# Designing a minibinder against a bacterial esterase/lipase

The site on this bacterial esterase/lipase family protein poses a mixed chemical problem. It presents a strand edge with backbone groups available for hydrogen bonding, nonpolar side chains that cost energy to leave in water, and charged groups that cost energy to bury. A 70-residue minibinder must accommodate them all with one surface.

Target sequence: MTILSTAALLLSSLALSTAAWSADGAAKTVVLVHGAFADGTSWQKVIPRLEKAGLKVIAVQNSLDSLENDVIATKRAIKNAEGPVVLVGHSWAGVVITEAGTDPKVKSLVYVAAYAPDKGQSLEDVTSKYPQLESRKEYMKDDDGFLRISDQGIKKYFAADLDPESKAVVAATQGPFHVRCLSAD

Starting binder: SRVRRYYLLIFPGGRVRAYRVEVDDEGRIRILSEVEDPEEIRRAIAQAGNIPPDRLRDKVVVVLVPPPDD

Modelled complex:
């Protein structure tokens, strides 16, 4: 089951609450971190709403090739952002923002249907507690260890609740997800 | 526009506030009610995993988790 980001109003409300405790007001920048089998376009419906709320938005383009590289890229986005920062992660990106979110510029984090494994736990450890998704039969692994979801898997399972045009975008922009990310701790 | 239901968990100042919300595909959130039952709150937190992690306890952490299917 897949959901486009739902954080826009929540981020605005949270920023206003945080501003009551800040000398210079609310957060300046939202850094959006996509999950597995996705890219920055997964936020496309959210971004205009955040901009209308007066926030700067950075939607990262993570490679999904390792936890370390996704954390490095996310930290780079935080470094380049005007602070204070709200750091947002969907799904896999919960693991990424948990690592990157210790930066002093990050004042708040938003986990959108996301995972935050304990120290020493992997994503695989956390997700093994739940029934296996029907979408797993649509996973394809290449010779380099990257997973993709078939077009049918995207349309039936991963993006099932989206309109047809959005399903096509998700299928076309899918970011392949390396199996080493599942075992990273 | 489509709406999805979530628990919204907010961790400011060392206590959790939990809400039942609807969220549309543009990210608009409508609060339906506050969750006051401690057992329901614990289940929602458990579904969120280890959030907030110890190393982020000094931050404001907000979590959207889907409710279980019935």
């Amino acid at each position: 089951m897949t959901i486009l980001s739902t954080a826009a109003l929540l981020l605005s409300s949270l920023a206003l609450s945080t501003a009551a405790w800040s000398a210079d007001g609310a957060a300046k920048t939202v850094v959006l971190v996509h999950g597995a089998f996705a890219d920055g376009t997964s936020w496309q419906k959210v971004i205009p709403r955040l901009e209308k709320a007066g926030l700067k938005v950075i939607a990262v383009q993570n490679s999904l090739d390792s936890l370390e590289n996704d954390v490095i890229a996310t930290k780079r986005a935080i470094k380049n952002a005007e602070g204070p920062v709200v750091l947002v992660g969907h799904s896999w990106a919960g693991v990424v923002i948990t690592e990157a979110g210790t930066d002093p510029k990050v004042k708040s984090l938003v986990y959108v249907a996301a995972y935050a494994p304990d120290k020493g736990q992997s994503l695989e450890d956390v997700t093994s507690k739940y029934p296996q998704l029907e979408s797993r039969k649509e996973y394809m692994k290449d010779d380099d260890g990257f997973l993709r979801i078939s077009d049918q898997g995207i349309k039936k399972y991963f993006a099932a609740d989206l309109d047809p045009e959005s399903k096509a975008v998700v299928a076309a922009t899918q970011g392949p997800f390396h199996v080493r990310c599942l075992s990273a701790d | 526009s489509r709406v999805r239901r979530y628990y919204l968990l907010i961790f400011p100042g060392g206590r959790v506030r939990a809400y039942r919300v609807e969220v549309d595909d543009e990210g608009r959130i409508r609060i339906l009610s506050e969750v006051e039952d401690p057992e329901e709150i614990r289940r929602a937190i458990a579904q969120a995993g280890n959030i907030p992690p110890d190393r982020l306890r000094d931050k404001v952490v907000v979590v959207l988790v889907p409710p279980p299917d019935d």

All structures and outcomes here are computed, and none has experimental support. Each candidate carries one or two binder mutations and is compared with the parent sequence, meaning the best design so far.

## E26D

When E26D is modeled, the complex with the target is destabilized. Binder Glu26, in a loop, lies against target Arg49, forming a salt bridge and a backbone hydrogen bond. Aspartate keeps only the hydrogen bond, probably because it is one methylene too short in this pose. Binder Val62 also loses contact with target Leu14. Glu26 stays.

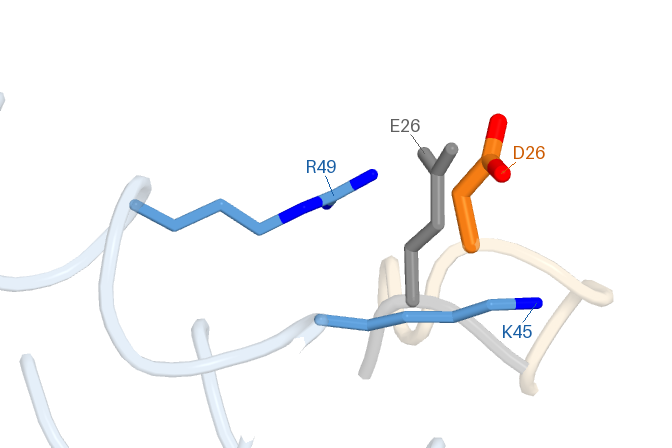
Binder mutation E26D near target Lys45 and Arg49, with the old side chain gray, the new one orange and target residues blue. Throughout, dashed lines are the polar contacts of just the one model drawn; the text counts only contacts that most of the models share.

## R4Y+R55H

Judged against the parent sequence, R4Y+R55H is predicted to confer greatly diminished binding. Binder Arg4 forms a salt bridge with target Asp161, whereas Tyr4 finds no steady partner. Binder Arg55 pairs with target Glu99 and rests against Thr102, whereas His55 hydrogen-bonds to the backbone of target Thr98. The pose changes, and we cannot divide the blame between the mutations. Both are dropped.

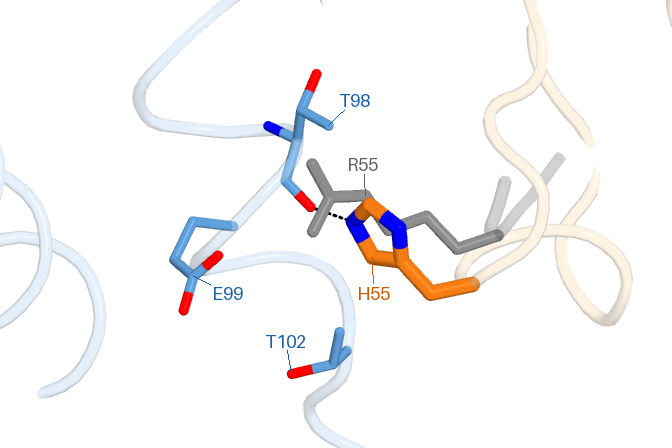
Binder mutation R55H with target Thr98, Glu99 and Thr102.

## K59Q

The K59Q variant looks, by prediction, like a far worse binder than the parent sequence. Binder Lys59 hydrogen-bonds to the backbone of target Gly101, Asp103 and Val106 while lying along Thr102 and Leu109. With glutamine, the binder cannot be placed reliably. A lysine ammonium group suits a cluster of backbone carbonyls, and a shorter, neutral amide presumably cannot replace it. Lys59 stays.

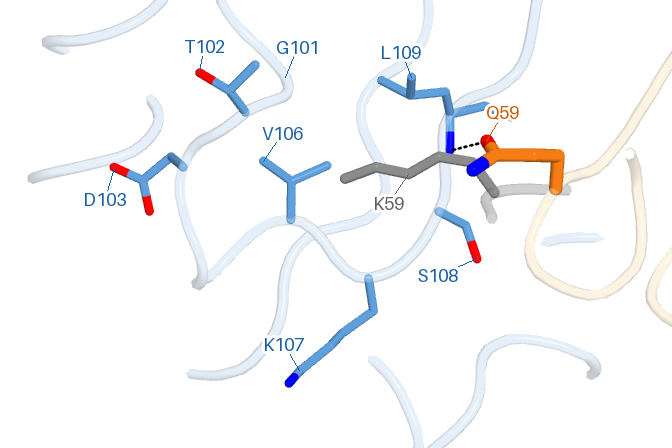
Binder mutation K59Q beside the target segment from Gly101 to Leu109.

## E26L

When E26L is modeled, the complex is destabilized. The binder loses the Glu26 interactions with target Arg49, and leucine only grazes target Met1 and Leu9. A hydrocarbon side chain cannot pair with arginine and apparently finds little compensation. The parent sequence is unchanged.

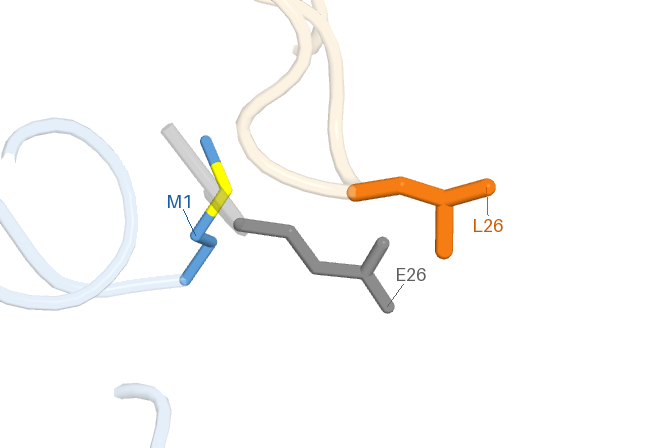
Binder mutation E26L near target Met1, with the old binder laid onto the new pose.

## K59G+L64I

Relative to the parent sequence, K59G+L64I greatly diminishes predicted binding, and no reliable pose emerges. Glycine removes the binder side chain that reaches the target backbone around Gly101. Binder Leu64 normally contacts target Leu10 and Val112 and pairs its backbone with Tyr111 and Ala113. Given K59Q, losing lysine could be explanation enough, but the effect of isoleucine is unknown. Neither is kept.

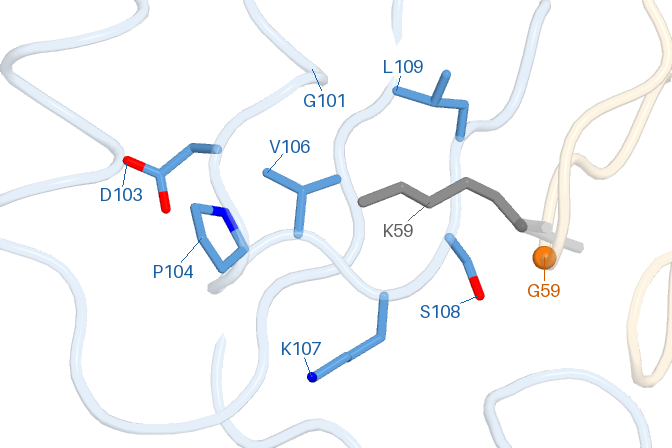
Binder mutation K59G with target Gly101, Asp103, Val106 and Leu109.

## P12R+V62I

The P12R+V62I variant looks like a better binder in the prediction. Binder Pro12 has no steady contact, and Arg12 only brushes target Ser22 and Ala23. Binder position 62 keeps its backbone pairing with target Leu109 and Tyr111, while its side chain exchanges target Leu14 for Ala19 and Val110.

Isoleucine is β-branched like valine, so it suits a strand while adding nonpolar surface. That may help, but the pose shifts and neither mutation is tested alone. The gain comes although binder Glu26 no longer nestles against target Arg49 and binder Lys59 loses its bond to target Gly101. This candidate becomes the parent sequence.

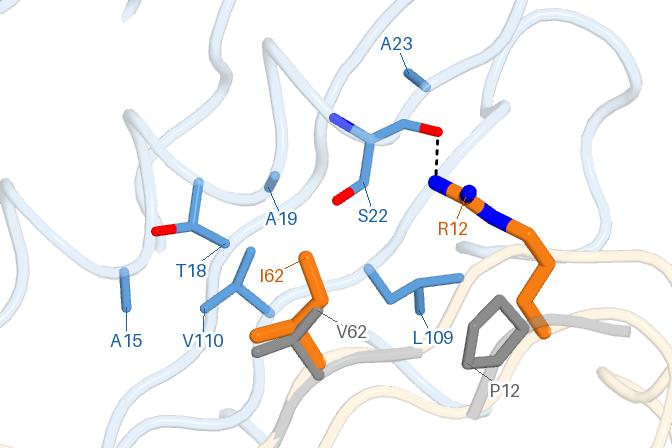
Binder mutations V62I and P12R with target Ala19, Ser22, Ala23, Leu109 and Val110.

## I29F+K59W

When I29F+K59W is modeled, the complex is strongly destabilized. Binder Ile29 touches target Ala15, but Phe29 has no steady contact. Binder Trp59 covers target Gly101, Thr102, Val106 and Leu109 without making lysine's hydrogen bonds. The pose shifts, and the salt bridge from binder Glu26 to target Arg49 breaks. Bulk seems a poor substitute for lysine's polar tip, though Phe29 may share responsibility. Both are discarded.

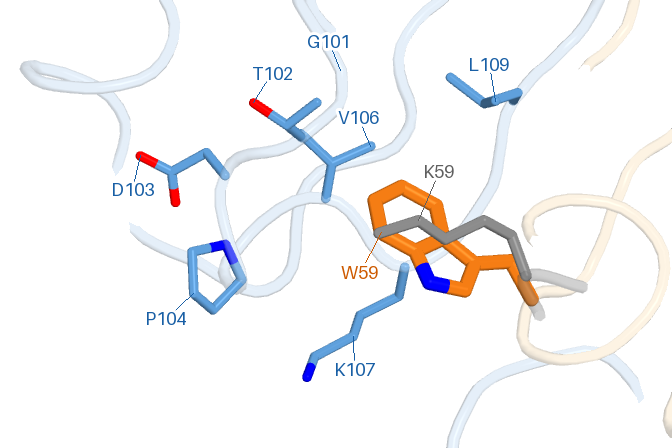
Binder mutation K59W with target Gly101, Thr102, Asp103, Val106 and Leu109.

## L56E+D69S

Judged against the parent sequence, L56E+D69S confers diminished predicted binding. Binder Leu56 sits against target Gly101, Thr102 and Leu109, while Glu56 makes only glancing contact with the first two. The pose shifts, and binder Arg55 loses its salt bridge with target Glu99. Binder position 69 has no steady contact either way, so the likelier cause is a carboxylate facing a largely nonpolar patch. Neither is kept.

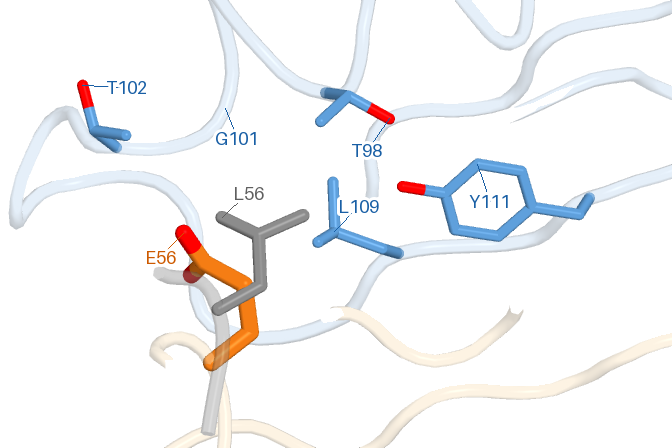
Binder mutation L56E with target Thr98, Gly101, Thr102 and Leu109.

## R28Q

The R28Q variant looks like neither a better nor a worse binder in the model. Binder Arg28 lies against target Arg49 despite their like charges. Glutamine only skims target Ser13, Leu14 and Arg49, so reduced repulsion may be offset by reduced contact. Arg28 stays.

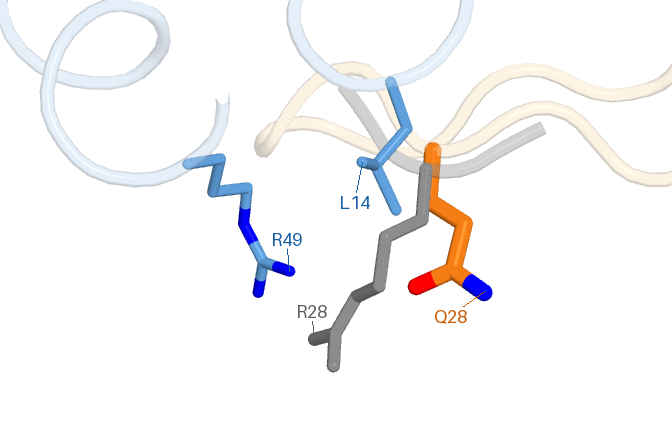
Binder mutation R28Q with target Leu14 and Arg49.

## R2N+R30A

When R2N+R30A is modeled, the complex is about as stable as before. Neither binder position engages the target steadily, before or after mutation. The pose shifts and binder Ile62 leaves target Ala19, with little apparent cost. The parent sequence stands.

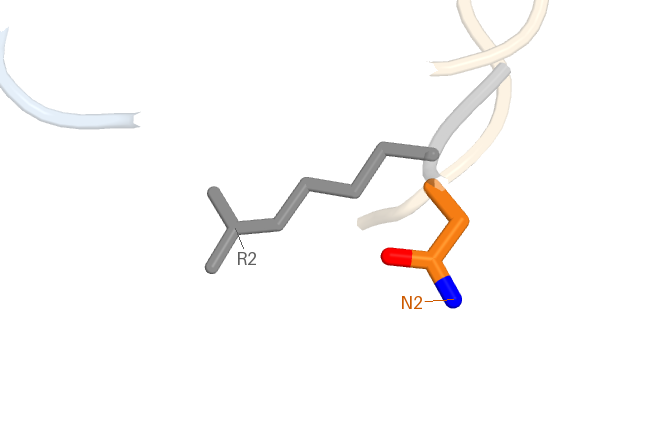
Binder mutation R2N, with the old binder laid onto the new pose and no target residue close enough to draw.

## G27L

Compared with the parent sequence, G27L is predicted to confer improved binding. Binder Gly27, in a strand, only brushes target Leu10, Leu11, Ser12 and Leu14. Leucine reaches Val46 on a target helix, plausibly burying nonpolar surface that glycine cannot cover. Elsewhere, binder Arg2 contacts target Asp161, and binder Lys59 regains its bond to target Gly101. G27L joins P12R and V62I in the new parent sequence.

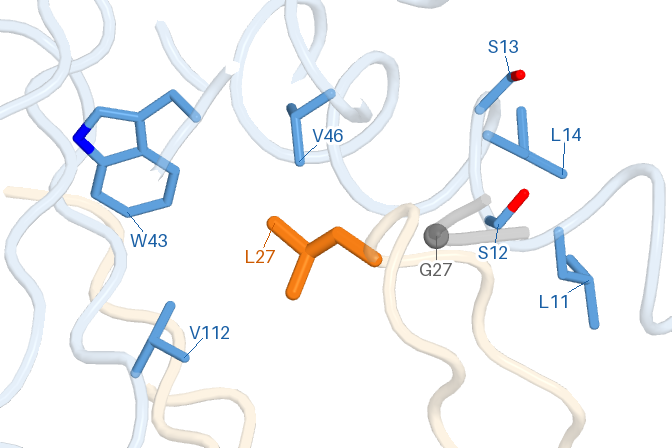
Binder mutation G27L with target Leu11, Ser12, Leu14, Trp43 and Val46.

## E26D in the Leu27 background

The E26D variant now has about the same predicted binding as the parent sequence. Binder Glu26 rests against target Lys45 and forms a salt bridge with Arg49. Asp26 keeps that Lys45 contact, forms salt bridges with both residues and adds a backbone hydrogen bond to Arg49. The earlier mutations seem to have brought the shorter acid within reach, showing how a substitution's effect depends on its background. Glu26 is retained.

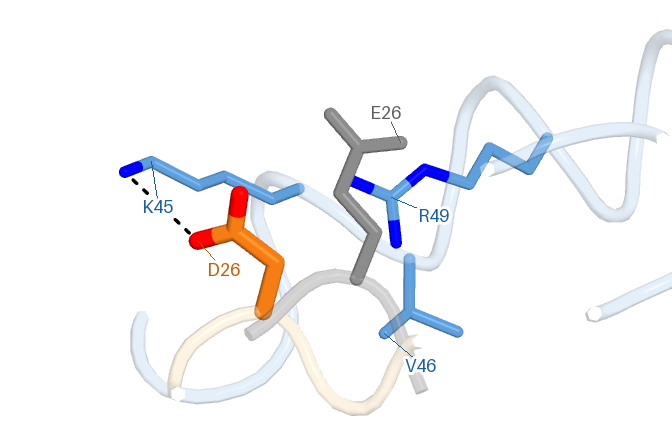
Binder mutation E26D with target Lys45, Val46 and Arg49.

## E36R

When E36R is modeled, the stability of the complex is essentially unaffected. Binder position 36 lies in a loop with no steady target contact, which probably explains why charge reversal is tolerated. Binder Ile29 picks up a contact with target Leu11, without evident benefit. The mutation is not kept.

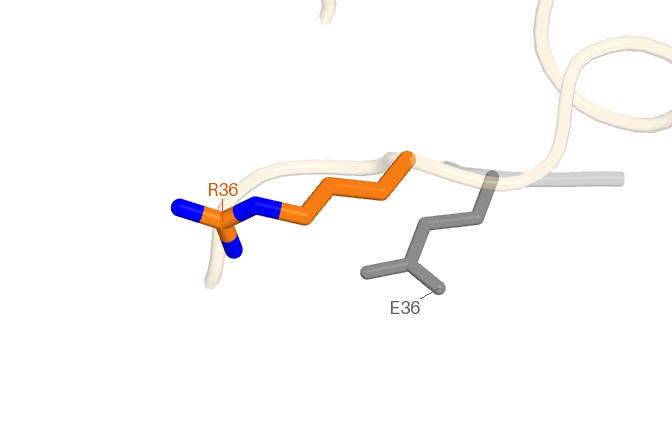
Binder mutation E36R, with no target residue close enough to draw.

## L56Y+V65A

Judged against the parent sequence, L56Y+V65A confers no clear change in predicted binding. Binder Tyr56 preserves leucine's contacts with target Thr98, Gly101, Thr102 and Leu109 and adds hydrogen bonds to the backbone of the first three. Binder Arg55 also bonds to target Thr98. However, binder Lys59 loses its bonds to target Gly101 and Asp103 and its contact with Thr102, so gains and losses may cancel. Binder position 65 has no steady contact either way. Neither mutation is adopted.

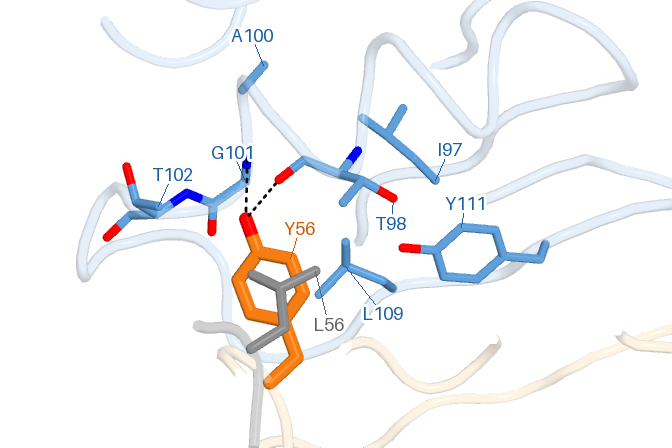
Binder mutation L56Y with target Thr98, Gly101, Thr102 and Leu109.

## R4F

In the model, the R4F variant looks about as good a binder as the parent sequence. Binder Phe4 only grazes target Asp161, the salt bridge disappears and the pose shifts. That bridge thus appears dispensable here. This points toward R55H as the problem in R4Y+R55H, although both the aromatic residue and the background differ. Arg4 stays.

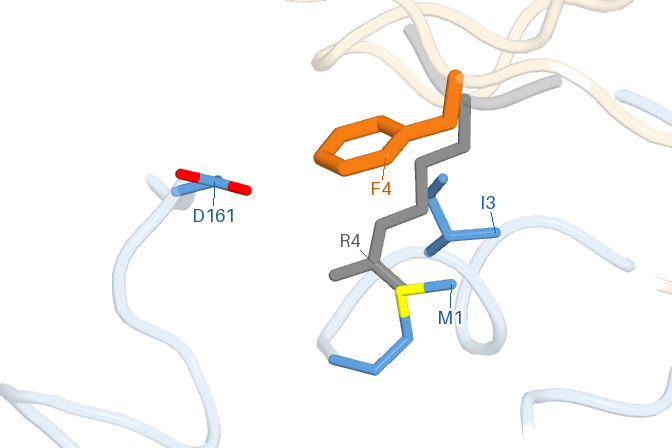
Binder mutation R4F near target Met1, Ile3 and Asp161, with the old binder laid onto the new pose.

## What this target wants from a binder

The best design carries P12R+V62I+G27L. It is predicted to bind better than the starting sequence, with a confidently modeled interface.

Final binder: SRVRRYYLLIFRGGRVRAYRVEVDDELRIRILSEVEDPEEIRRAIAQAGNIPPDRLRDKVVIVLVPPPDD

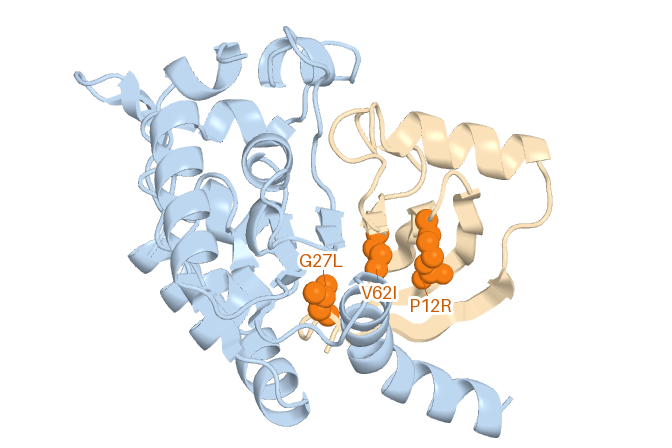
The final complex, with the target pale blue, the binder pale orange and side chains that differ from the start as orange spheres.

The predictions favor a binder strand in which Val60, Ile62 and Leu64 pair with the target backbone from Lys107 to Ala113 and lay nonpolar side chains against it. Beside this strand, they favor lysine at binder position 59 to meet the target backbone around Gly101, Asp103 and Val106. Every candidate replacing that lysine fares far worse in the models.

Binder position 56 appears to need an uncharged side chain with substantial nonpolar surface, such as leucine or tyrosine, and Arg55 is best kept opposite target Glu99. At the target helix bearing Lys45, Val46 and Arg49, the predictions favor leucine at binder position 27 and an acid at 26, with glutamate the safer choice across backgrounds.

The changes to avoid are replacing Lys59, placing an acid at 56 and placing leucine at 26. The substitutions tried at binder positions 2, 28, 30, 36, 65 and, in the later background, 4 make little predicted difference.